Side-chain changes in a nanobody designed against YgiN

The target was the quinol monooxygenase YgiN from Actinomycetes.

Target sequence: MSVFVRARFEPLAGRRDDFVALARALTARAADEPGTLTYRWFGPDRGGYLVIEQYADSAAALAHNARCADLLAEVPRTATMVTAELYGPLGHDLLTWASAHPQVTTYPDLALVPSGSAAADPGPDDGAGQQ

Starting nanobody: EVKLVESGGGLVQPGGSLRLSCAASGFTFSDYTMAWYRQTPGKQRDLVADIFRVGMAFYGDSVKGRFTISRDNTKNTVYLQMNSLKPEDTAVYYCTAIYYDAYNLIEEEESWGQGTQVTVSS

Co-folded model of the target and the binder:
Amino acid sequence: MSVFVRARFEPLAGRRDDFVALARALTARAADEPGTLTYRWFGPDRGGYLVIEQYADSAAALAHNARCADLLAEVPRTATMVTAELYGPLGHDLLTWASAHPQVTTYPDLALVPSGSAAADPGPDDGAGQQ
Amino acid sequence: EVKLVESGGGLVQPGGSLRLSCAASGFTFSDYTMAWYRQTPGKQRDLVADIFRVGMAFYGDSVKGRFTISRDNTKNTVYLQMNSLKPEDTAVYYCTAIYYDAYNLIEEEESWGQGTQVTVSS
């Protein structure tokens, strides 16, 4: 089941073009990833940019993070991730990562089972890292 | 322990060229962003250029077209080729090694060399 990400970035002073170049490099990498279904940047809006990402599942999101780790490591040098929102069945590793980062919010799928059987279970483990 | 040693500074006339080198040890060089900063007395350090681990290079506006940053991961060395030097380029030049843990979104780790003086004067 798909995992979705929405994140907003604000470039650091004097690094806007550098951030855009990095975003283009990430997009080119994502185009070759079979588990990455959507990877699109939007903006600018009030100096900021949004990325919308869709992965086939939580494992595909982690694979993107691992494959793009070298590019993702450079993002903080060019921009601040102001917010990130992760949606869907995130799995243990993504939920653990999200719980460690205060600017990250998670939205599991709406539970439609009877209340007596529902369990809230954000899986612990690391890695959402789509930025 | 991270260690950075700059060399190649000196006195040069306007319009001249210099090549700075920064030898790095004590870390996995290919995992780091490398950068050059410069500082004149009484001012904050200014970013001159950086080069990402993936080889993308970026420059401050005042040096674009005149300076070139490069890295050789087999020699653990970053370079700054400085052409068409101006008196305004006079400063102490510092090499930096920067690591981000994107996985944890925590603390940039910055290490700095001791600097090398560049003086552009007739």

Every structure and effect described here came from a computer prediction, and none was measured.

Round 1 tried E107I in the nanobody's CDR3 (numbering is sequential along each chain). What it did, basically, was reduce predicted binding. E107 had made no steady contact with the target, yet with isoleucine there the complex could not be modelled with confidence. The contacts did not explain this, and the starting design remained the running best.

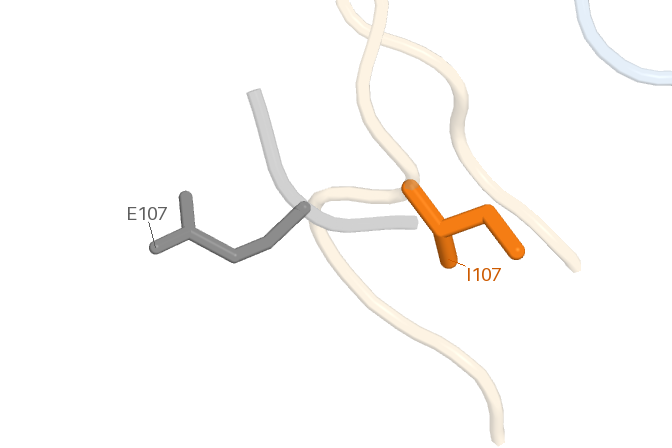
E107I, with the old side chain gray and the new one orange; target residues, blue in close-ups, are too distant to appear here. Dashes in these pictures mark polar contacts in a single prediction; some don't hold up in repeat predictions, and the text doesn't count them.

Introducing V54Y into CDR2 in round 2 sharply lowered predicted binding. The valine had rested against D70 and L71 on a target helix, and the tyrosine variant found no convincing placement. The site probably lacked room for a large ring.

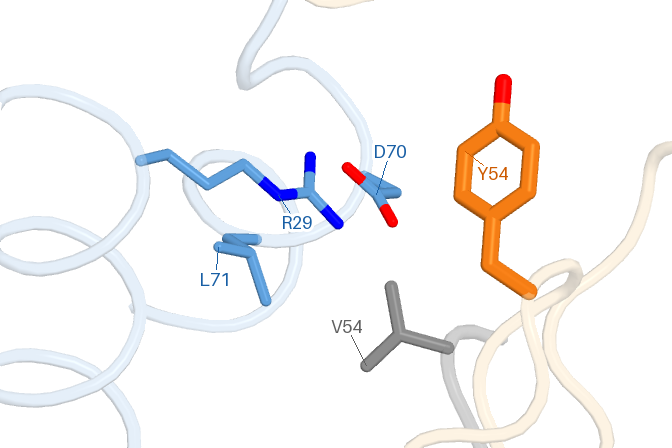
V54Y with target residues R29, D70 and L71.

In round 3, the CDR3 mutation L105E seemed to hurt predicted binding badly. The leucine had lain against the target's H101, whereas glutamate left the binding mode uncertain. Partly burying a carboxylate strips away its water, a cost that may have gone unpaid here.

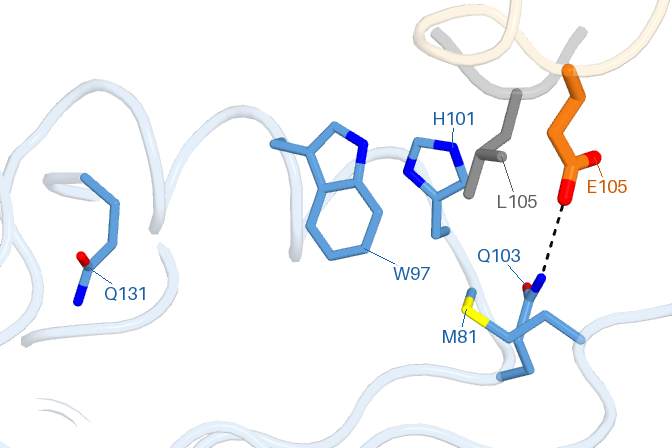
L105E with target residues including M81, W97 and H101.

What F52R did in round 4 was cut predicted binding severely. This CDR2 phenylalanine had sat among the target's L22, E74, R77 and T78, bridging two helices. Arginine gave no reliable complex, plausibly because it removed the ring and brought a positive charge close to target R77.

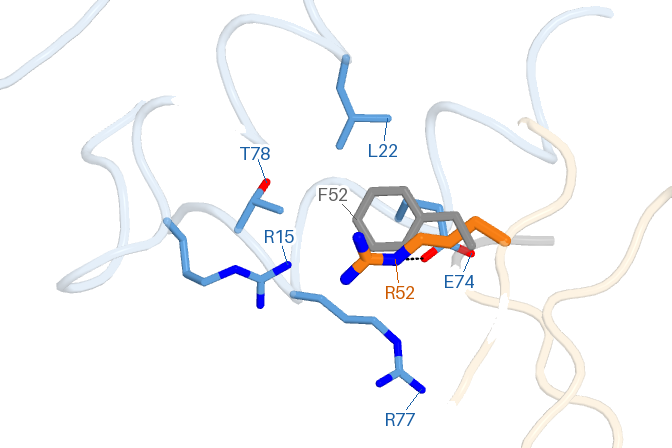
F52R among target residues R15, L22, E74, R77 and T78.

Round 5 introduced F58K, also in CDR2, and predicted binding fell steeply. The ring had covered D18 and A21 on a target helix, and with lysine the nanobody had no clear docking position. Lysine might in principle have paired with D18, but the flat nonpolar face apparently mattered more.

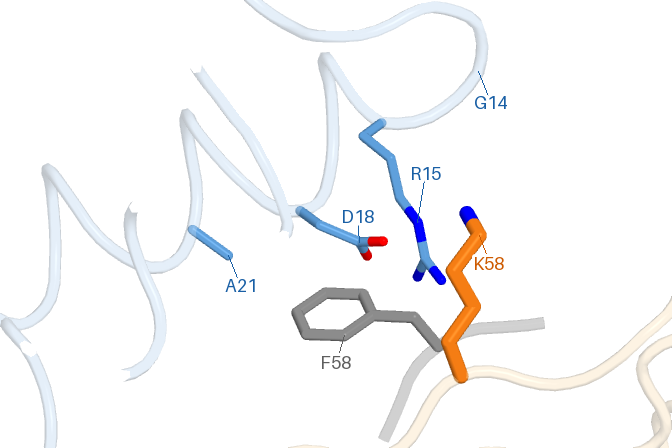
F58K beside target residues G14, R15, D18 and A21.

N104S, in round 6, seemed to help predicted binding. This CDR3 asparagine had been linked to target H101 by a backbone hydrogen bond, while serine only grazed that residue. A smaller side chain may have let the loop settle more comfortably, though the contacts gave no evident reason for a gain. N104S was carried into the running best.

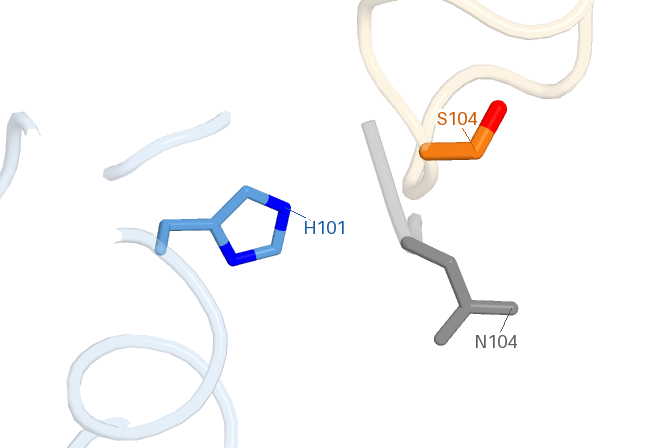
N104S next to target residue H101.

What Y100S did on top of that, in round 7, was boost predicted binding. The CDR3 tyrosine had leaned on the target's P76 and R77, and serine merely brushed A73. Elsewhere, however, nanobody T33 now packed against R77, and nanobody R53 against target E74, suggesting that the bulky ring had held the neighbouring loops away. The running best became N104S+Y100S.

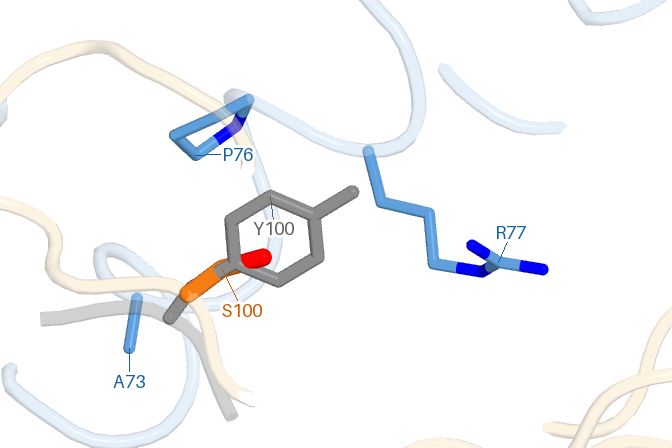
Y100S with target residues A73, P76 and R77.

Introducing L105Q in round 8 greatly lowered predicted binding. In the running best, this leucine lay against the target's M81 and W97. Glutamine kept no lasting contact, and the backbone hydrogen bond between nanobody Y103 and W97 also disappeared. Since a neutral polar residue had now fared poorly as well as a charged one, the position seemed to need hydrophobicity.

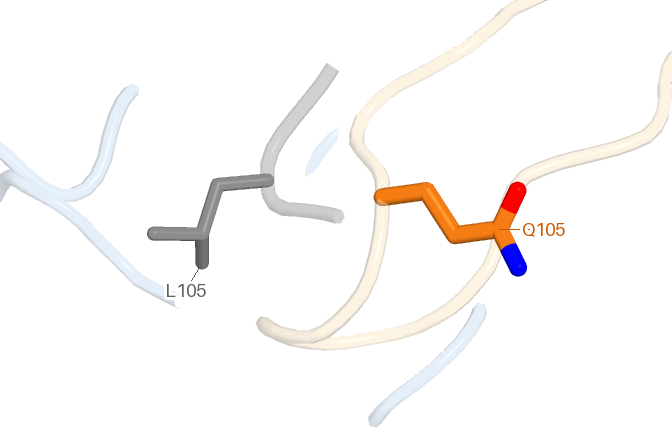
L105Q, with the earlier nanobody laid onto the new pose and no target residue near enough to draw.

In round 9, the CDR1 mutation T33N appeared to do serious harm to predicted binding. Threonine had hydrogen-bonded to target E74 while touching R77, and the asparagine variant could not be placed reliably. Asparagine can also donate a hydrogen bond, so threonine's shorter reach and branched shape were probably important.

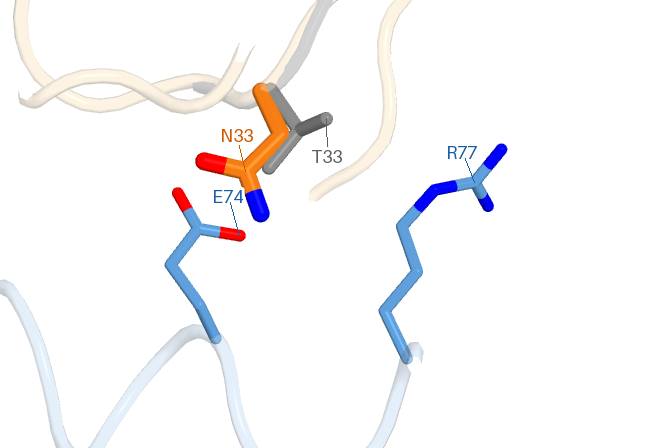
T33N laid onto the earlier design's pose, with target residues E74 and R77.

What F52N did in round 10, basically, was reduce predicted binding by a wide margin. The ring's contacts with target L22, E74, R77 and T78 gave way to a poorly defined complex. Asparagine is neutral, so charge repulsion could not account for both losses at this position, and the missing ring looked like the common cause.

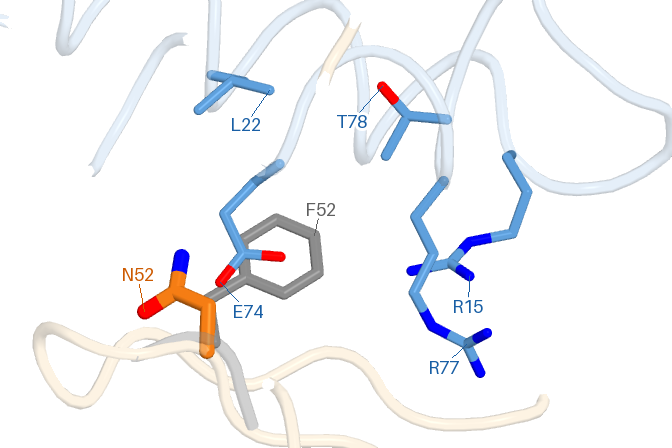
F52N laid onto the earlier design's pose, among target residues R15, L22, E74, R77 and T78.

Introducing Y103E into CDR3 in round 11 left predicted binding essentially intact. The tyrosine's packing against the target's N65 and W97 was lost, but the backbone hydrogen bonds to W97 and H101 survived. This position seemed to work mainly through its main chain. With nothing gained, the running best kept tyrosine.

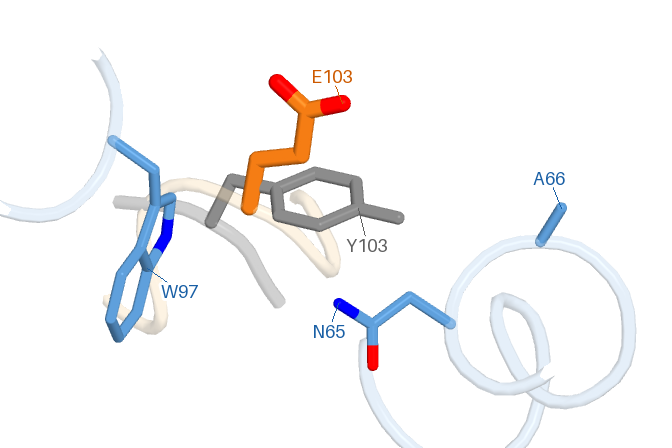
Y103E near target residues N65, A66 and W97.

F52L, in round 12, seemed to hurt predicted binding a great deal. Leucine preserved the hydrophobic character of the residue facing target L22, E74, R77 and T78, yet no trustworthy arrangement emerged. Taken with arginine and asparagine, this suggested that the site needed the size and flatness of phenylalanine as well as its greasiness.

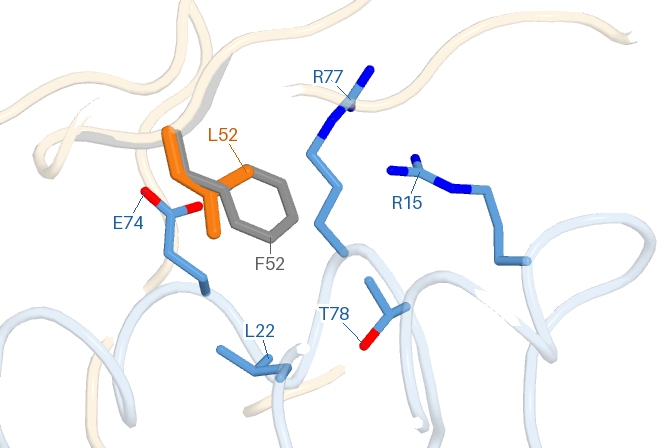
F52L laid onto the earlier design's pose, with target residues R15, L22, E74, R77 and T78.

What V54I did in round 13 was weaken predicted binding. Isoleucine still touched the target's D70 and L71, but its nanobody neighbour R53 stopped packing against target E74. One extra carbon may have nudged the loop outward, which fitted the much larger penalty for tyrosine. Valine stayed.

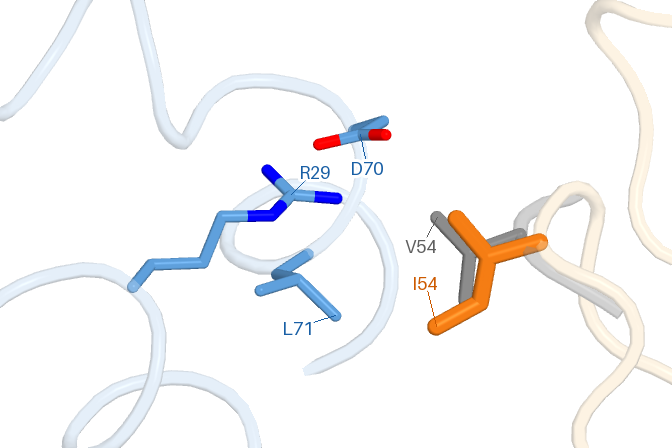
V54I with target residues R29, D70 and L71.

Introducing D50S into CDR2 in round 14 lowered predicted binding drastically. The aspartate had formed salt bridges with the target's R15 and R77, and with serine the docking became uncertain. A short, neutral hydroxyl presumably could not replace a negative charge shared between arginines.

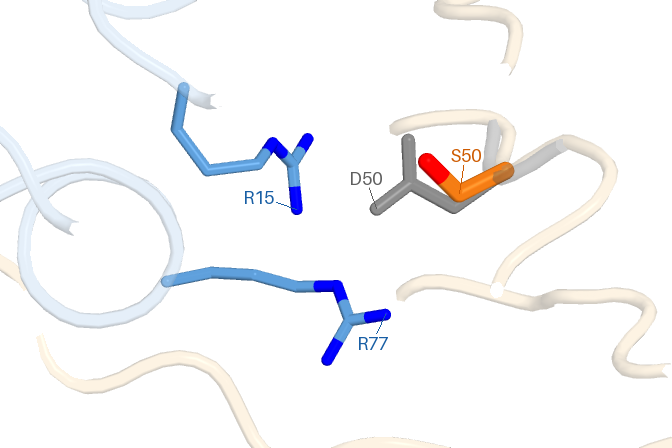
D50S laid onto the earlier design's pose, with target residues R15 and R77.

In round 15, the CDR1 mutation A35E looked very damaging to predicted binding. Alanine had only just reached target R77, and glutamate produced no credible complex. An acid near an arginine might sound attractive, but nanobody T33, Y37, D50 and F52 already surrounded R77. The longer side chain probably crowded them or repelled D50.

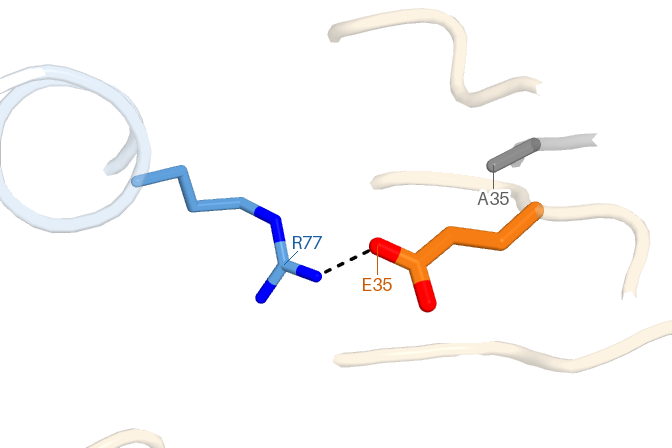
A35E beside target residue R77.

What E107I did in round 16, now on the N104S+Y100S background, was boost predicted binding substantially. Where glutamate had lacked a stable partner, isoleucine settled against target P76. Nanobody S100 gained a hydrogen bond to the backbone of target A73, and nanobody Y103 gained packing against target H101, although nanobody A102 lost its contact with A73.

The same mutation had lowered predicted binding in round 1, when Y100 still covered P76. Shrinking that tyrosine plausibly freed the proline's nonpolar ring for isoleucine, but the backgrounds also differed by N104S, so the reversal could not be assigned to Y100S alone. E107I was kept.

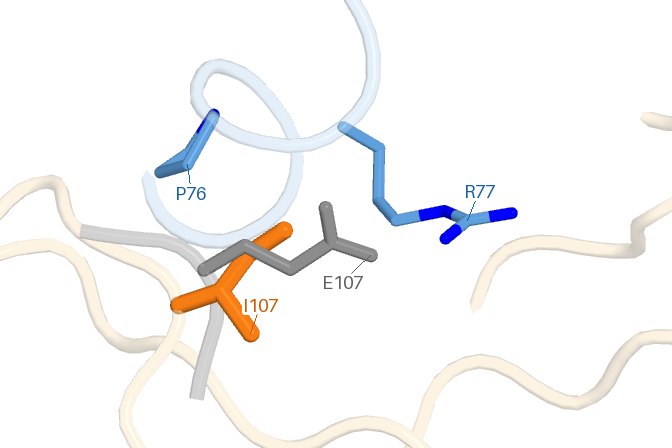
E107I with target residues P76 and R77.

The best design overall was Y100S+N104S+E107I, which had a confidently modelled interface and ranked far above the start in predicted binding.

Final nanobody: EVKLVESGGGLVQPGGSLRLSCAASGFTFSDYTMAWYRQTPGKQRDLVADIFRVGMAFYGDSVKGRFTISRDNTKNTVYLQMNSLKPEDTAVYYCTAIYSDAYSLIIEEESWGQGTQVTVSS

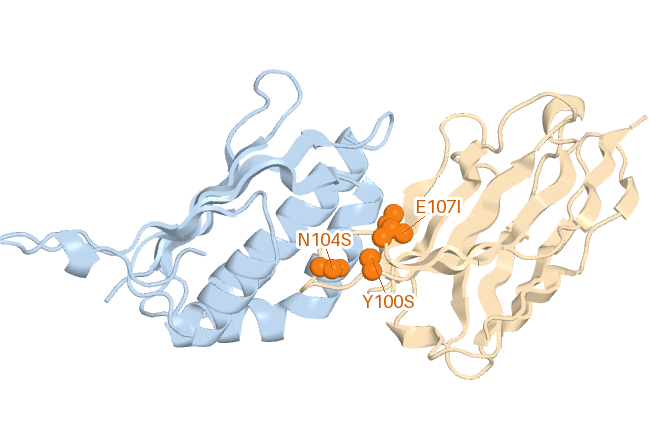
The whole final complex, with the target pale blue, the nanobody pale orange and the side chains changed by Y100S+N104S+E107I as orange spheres.

Taken together, the predictions favored a binder that met the target's charged R15, E74 and R77 with closely fitted partners. That meant an acid at nanobody position 50 for the arginines, threonine at 33 for E74 and R77, and a small residue at 35. Around these, they favored aromatic rings at 52 and 58 and a compact valine at 54. Nanobody Y37 hydrogen-bonded to R77, R53 formed a salt bridge with E74, and M56 covered target A21, L22 and A25, but those positions were never varied.

In CDR3, the predictions favored small serines at 100 and 104, a hydrophobic residue at 105 facing target M81 and, with both serines present, isoleucine at 107 against target P76. Position 103 tolerated glutamate, with its backbone hydrogen bonds preserved. The changes to avoid were removing the ring at 52 or 58, neutralizing 50, putting asparagine at 33 or glutamate at 35, enlarging 54, and making 105 polar.